# A Minibinder Against a DUF86 Domain-Containing Protein

The target was a DUF86 domain-containing protein from Paraburkholderia.

Target sequence: MRKKDLRTVDYVEHMLEAIRRIFEYTATLSWAQFEATSIVIDAVVRNFEVIGEAARNVMLEDPEFVAAHPEIPWQTVYGTRNRISHGYYAINTEVIWQTIQHDLHELQSALLQLKP

Starting binder sequence: MSLPEQIVELAKKLSLEEKKELKKEYREASGGKPQSSMRLGFGLYFMDDEEDQKLFAEDLRQMSDEELERIIEIIKRI

All structures and binding outcomes described here were computed, and none was measured.

## Step 1: L16P and G41A

On this prediction, the binder mutations L16P and G41A would make binding weaker. L16 had grazed target E94 and V95, and G41 had grazed target D103. The variant could not be placed reliably on the target. Proline may have disrupted helix 2, or alanine's methyl group may have crowded the interface at helix 3. The starting design was retained.

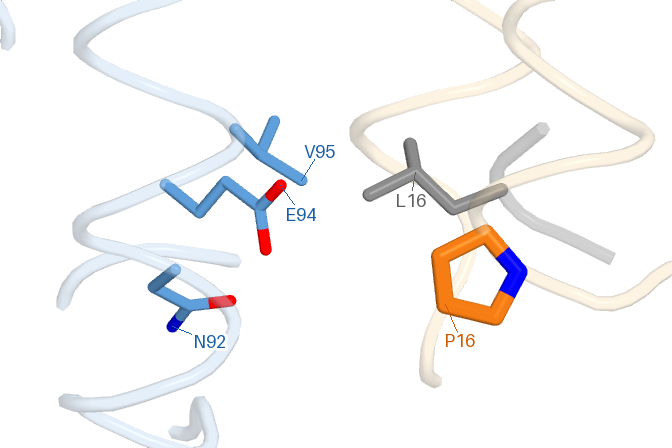
L16P near target N92, E94 and V95, with the old side chain gray, the new one orange and target residues blue. Throughout, dashed lines are the polar contacts of just the one model drawn; only those that persist from model to model count as bonds in the text.

## Step 2: R27K and Q35V

The predicted grip of the R27K and Q35V variant tightened, and both mutations were kept. Lysine preserved the salt bridge from helix 2 to target E106. In helix 3, Q35 had lacked a stable partner, whereas valine rested against target E71. That added contact was a plausible source of the gain, although the two effects were not separated.

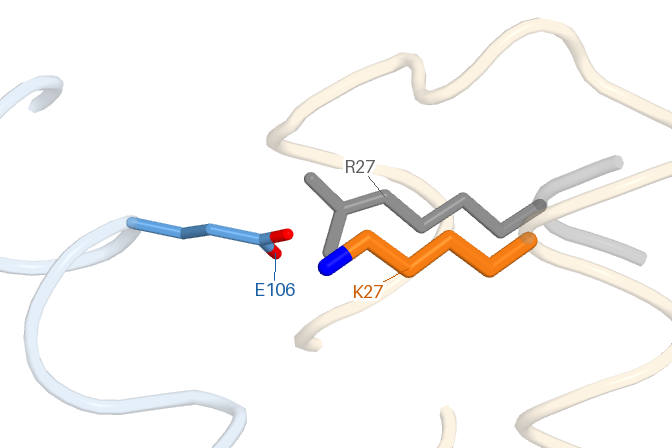
R27K beside target E106.

## Step 3: M38K and E58A

Introduced into the best design so far, M38K and E58A produced a large loss in predicted binding and were discarded. M38 had lain against target P73, E106 and L107, and E58 against target Q75. No dependable arrangement emerged for the variant, but placing a charge beside nonpolar proline and leucine was probably costly.

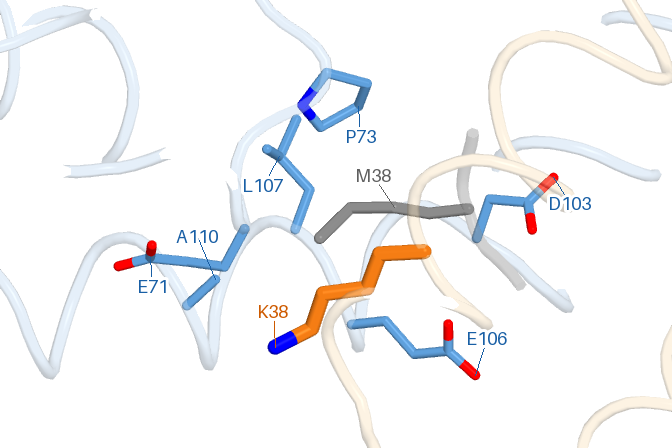
M38K near target P73, E106 and L107.

## Step 4: R39W and F42M

For R39W with F42M, the computed outcome was negative, and neither was kept. Tryptophan touched target P70 but gave up arginine's hydrogen bond to that residue's backbone and its contact with target P73. F42 had spanned target T76, V77, T99 and L107, while methionine reached only V77 and D103. Binder F56 also lost target T76. A flexible chain may have filled this site less well than an aromatic ring.

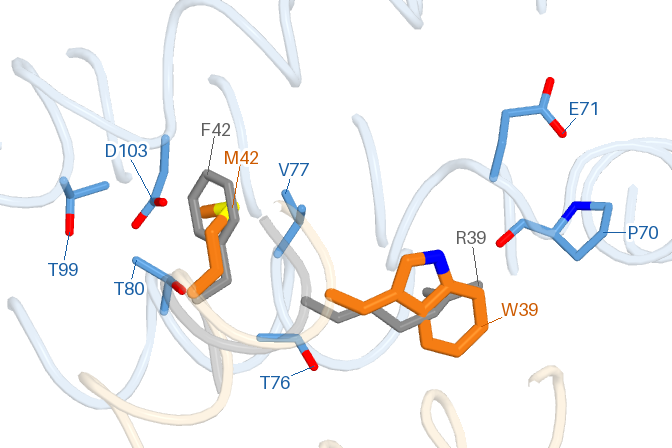
F42M and R39W among target P70, T76, V77, T99 and D103.

## Step 5: V35S, L55R and D59L

V35S, L55R and D59L were predicted to make binding much weaker and were dropped. V35 had contacted target E71, L55 had contacted target Q75, and D59 had hydrogen-bonded to the backbone and side chain of target T76. Leucine's side chain could not supply those bonds, though without a reliable model of the complex the cause remained uncertain.

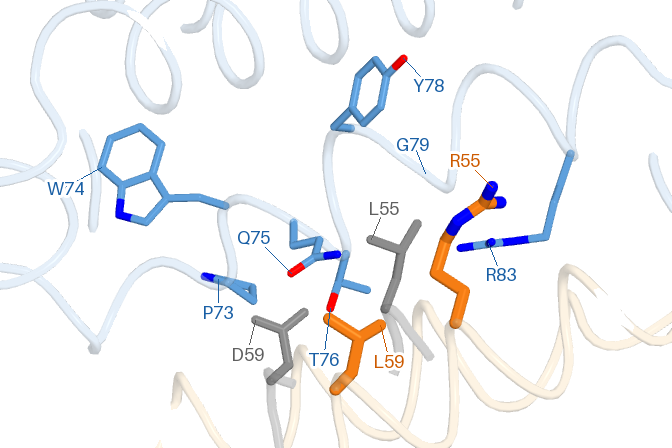
D59L and L55R near target Q75, T76 and R83.

## Step 6: K27R and L55F

With K27R and L55F, the modelled grip loosened, so the pair was set aside. Arginine maintained the salt bridge to target E106. Phenylalanine kept leucine's contact with target Q75 and extended to Y78 and G79. These broader contacts did not explain the loss.

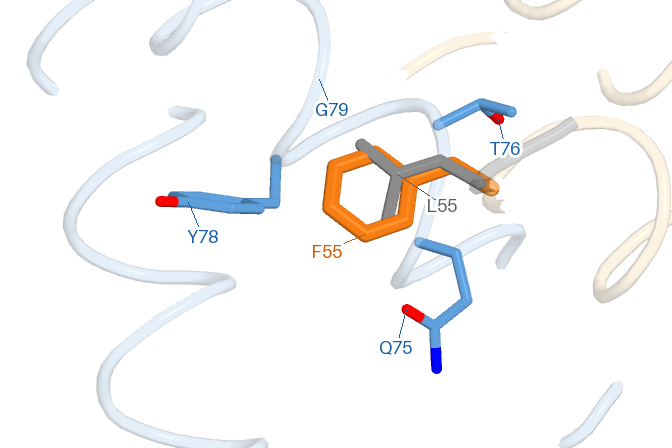
L55F beside target Q75, Y78 and G79.

## Step 7: D52S and Q62M

D52S and Q62M, both in helix 4, produced a predicted gain and were carried forward. Serine gave up aspartate's salt bridge to target R83, and methionine lost glutamine's contact with target P70. Elsewhere, binder F42 gained target T80, while M38 lost a backbone hydrogen bond to target E106 and binder E58 left target Q75. With mostly losses on view, the contacts offered little explanation.

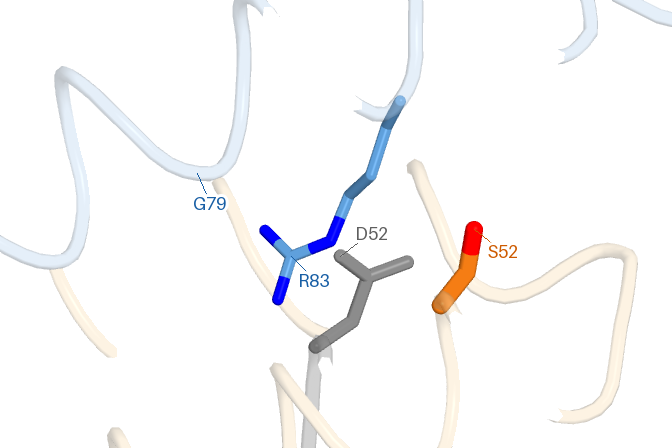
D52S near target G79 and R83.

## Step 8: V35S, M38Y and F46L

Against the best design so far, the computed result of V35S, M38Y and F46L was strongly negative, and all were rejected. Tyrosine retained methionine's neighbours, added target D103 and hydrogen-bonded to the backbone of target E71. However, serine lost valine's contact with E71, and leucine only brushed target R83 where F46 had covered T80, R83 and V95. Binder F42 also left T80. The lost packing may have outweighed tyrosine's additions.

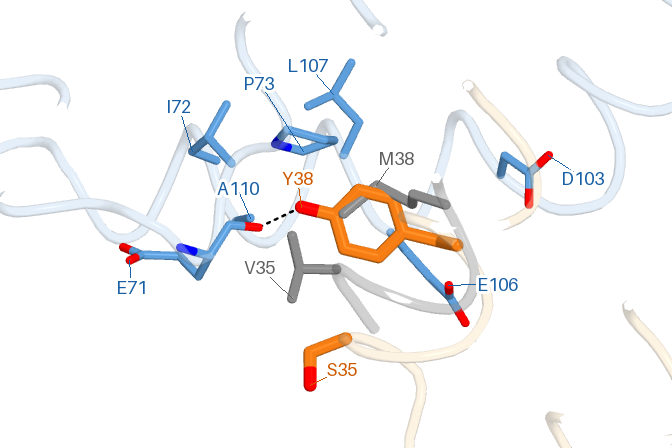
M38Y and V35S near target E71, P73, E106 and L107.

## Step 9: V35R and M38I

According to the prediction, V35R and M38I would weaken binding greatly, and neither was adopted. Arginine still touched target E71, but isoleucine held only target P73 and E106, losing L107. Binder S37 gained a hydrogen bond to E106, while binder F42 lost target T80. The branched isoleucine may have lacked methionine's reach.

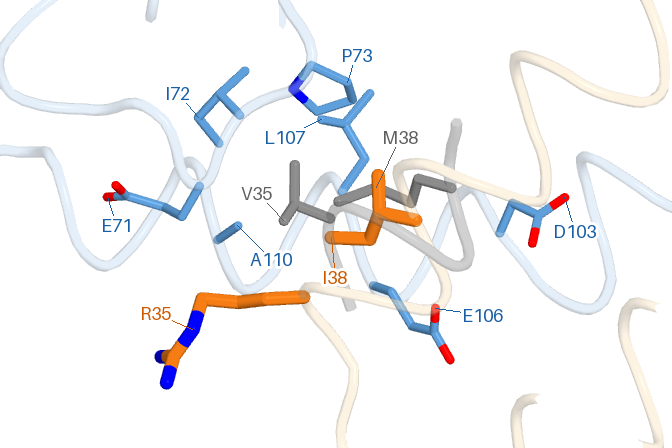
M38I and V35R near target E71, P73, E106 and L107.

## Step 10: F42L and L55N

The expected grip of the F42L and L55N variant loosened, and it was discarded. F42 had pressed against target T76, T80, T99 and D103, whereas leucine merely skimmed T76, V77 and T99. Binder N55 and E58 both picked up target Q75, apparently too little to compensate. As in step 4, losing the ring accompanied a poorer result.

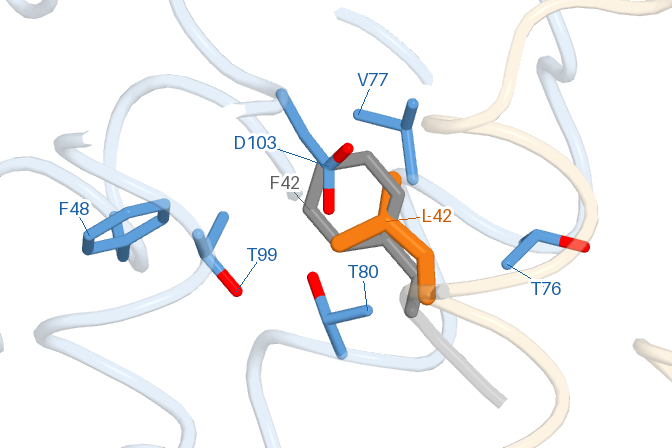
F42L among target T76, V77, T80, T99 and D103.

## Step 11: Y45K, D49S and D59S

Added to the best design so far, Y45K, D49S and D59S brought a gain in predicted binding, and all were kept. Lysine preserved tyrosine's contacts with target V95 and Q98, added T99 and formed a salt bridge with D103. Its hydrocarbon stem and charged tip seemed well suited to this patch.

Binder loop position 49 had no stable partner before or after, and S59 gave up aspartate's hydrogen bond to target T76. Binder K23 gained a hydrogen bond to the backbone of target H102 and a salt bridge to E106. Binder F42 reached target L104, while K20 lost its bridge to target E94.

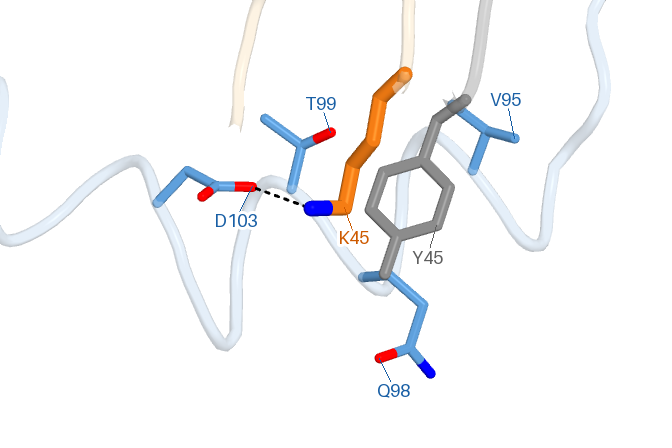
Y45K beside target V95, Q98, T99 and D103.

## Step 12: M38Y and F46L

The computed outcome for M38Y with F46L was strongly negative, and the pair was dropped. M38 had engaged target P73, E106 and L107, and F46 had engaged target T80, V95, I96 and T99. The variant yielded no trustworthy placement. Both mutations had appeared in step 8, and here they proved damaging without V35S, though their individual shares remained unknown.

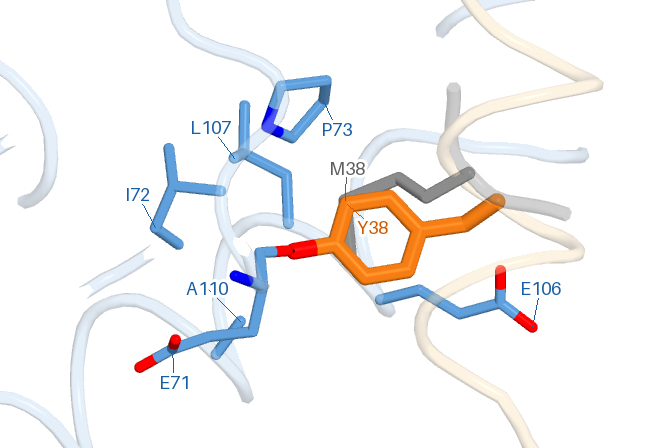
M38Y near target P73, E106 and L107.

## Step 13: K20R and S59E

On this prediction, K20R and S59E would make binding stronger, so both were retained. Arginine settled against target H102, where lysine had only grazed Q98. Glutamate leaned on target T76 and formed a salt bridge with R83, plausibly because it combined negative charge with sufficient length. Binder F46 gained a backbone hydrogen bond to R83, and binder M62 met target Q75. In exchange, binder R39 lost its hydrogen bond to target P70, and L55 left target Q75 and Y78.

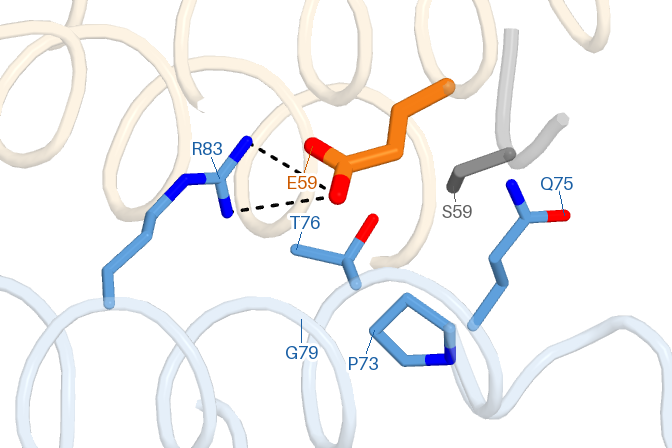
S59E near target Q75, T76 and R83.

## Step 14: K27F, V35M and K45R

The modelled grip of the K27F, V35M and K45R variant loosened sharply, and it was rejected. Phenylalanine lost lysine's salt bridge to target E106, and methionine kept target E71 but lost P73. R45 reproduced lysine's contacts, including the bridge to target D103. Among other shifts, binder F42 lost target L104 and F46 lost its backbone bond to target R83. The contacts cast more suspicion on positions 27 and 35 than on 45.

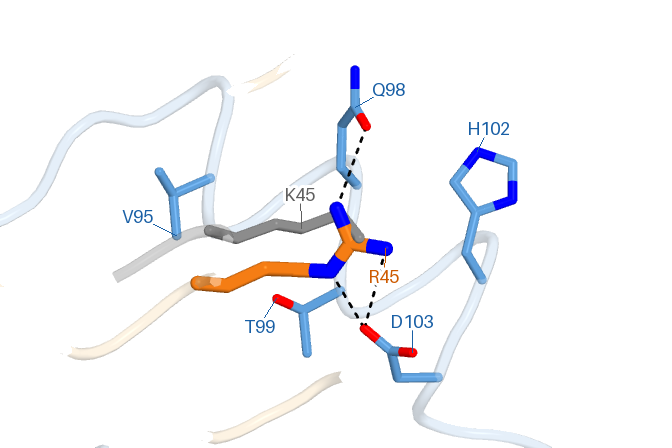
K45R beside target Q98, T99 and D103.

## Step 15: S52D and M62Q

S52D and M62Q produced a predicted gain and entered the best design so far. Aspartate stayed against target R83, trading a backbone hydrogen bond there for a hydrogen bond to target H86. Glutamine added a hydrogen bond to target Q75, which binder E59 now also touched. This reversed step 7, yet both steps were favorable, suggesting that the intervening mutations had changed what helix 4 needed.

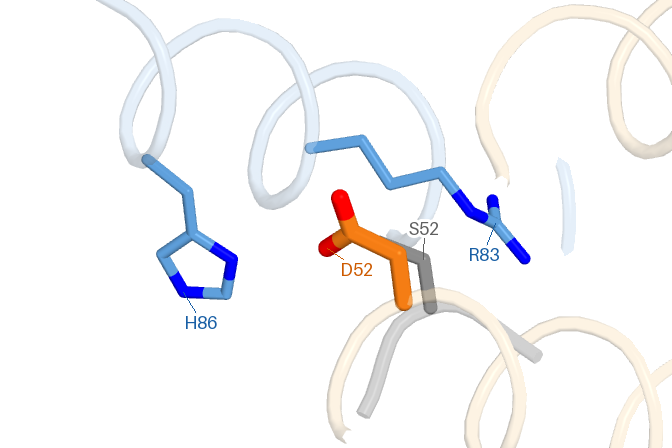
S52D beside target R83 and H86.

## Step 16: M38L and Q62M

Computed against the best design so far, M38L with Q62M was strongly negative and was not kept. Leucine touched the same target residues as M38, namely P73, E106 and L107, but M62 lost the hydrogen bond to target Q75. Binder V35 lost target P73, F42 lost target L104, and E59 lost its bridge to target R83. These scattered losses suggested a shift in how the binder sat.

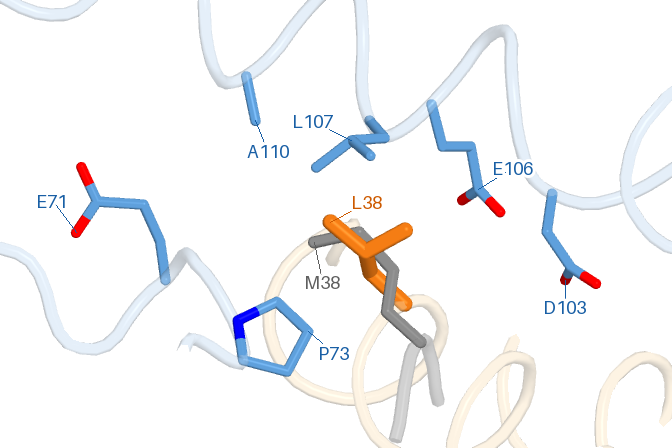
M38L near target P73, E106 and L107.

## Step 17: D52S and E59M

D52S and E59M were predicted to make binding much weaker and were discarded. Serine hydrogen-bonded to target R83 but lost H86. Methionine only skimmed target T76, giving up Q75 and the salt bridge to R83. Removing both carboxylates beside that arginine was a likely cause.

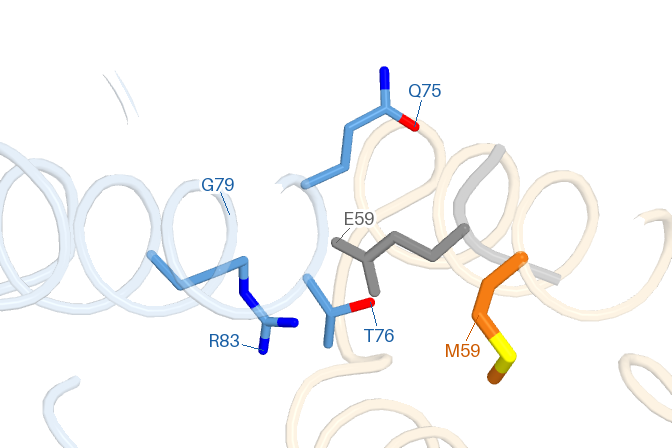
E59M near target Q75, T76 and R83.

## The final design

The best design overall came from step 15 and carried K20R, R27K, Q35V, Y45K, D49S and D59E. It was predicted to bind far better than the starting design, and its interface was modelled with confidence.

Final binder sequence: MSLPEQIVELAKKLSLEEKRELKKEYKEASGGKPVSSMRLGFGLKFMDSEEDQKLFAEELRQMSDEELERIIEIIKRI

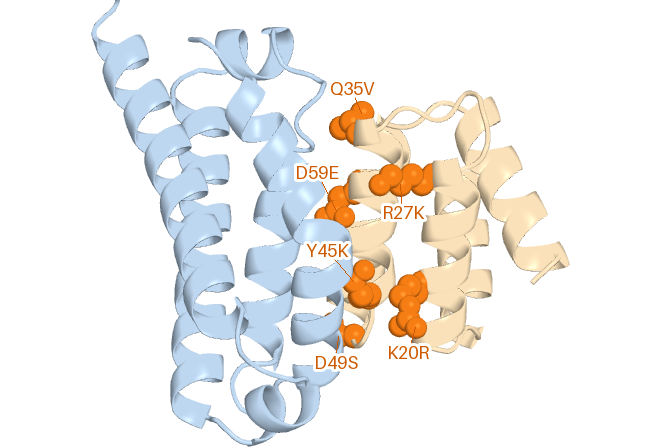
The final complex, with the target pale blue, the binder pale orange and side chains that differ from the start as orange spheres.

## What the target wanted from a binder

Because mutations always came in groups, preferences at single positions remained inferences. The predictions favored a nonpolar centre on helix 3 and the following loop: V35 against target E71, I72 and P73, M38 against target P73, E106 and L107, F42 among target T76, T80, T99 and L104, and F46 against target T80, R83, I84 and V95.

Around that centre, they favored complementary charges and hydrogen bonds. Binder K23, K27 and K45 faced the acidic target pair D103 and E106, while R20 engaged target Q98 and H102. On helix 4, the final design suited acidic D52 and E59 beside target R83 and polar Q62 beside target Q75, although serines at 52 and 59 and methionine at 62 had accompanied earlier gains.

The predictions argued against replacing M38, since every substitute tried accompanied a large loss, even leucine. They also disfavored variants that removed the ring at 42 or 46, replaced V35 or L55, put proline into helix 2, or placed a hydrophobic side chain at 27 or 59.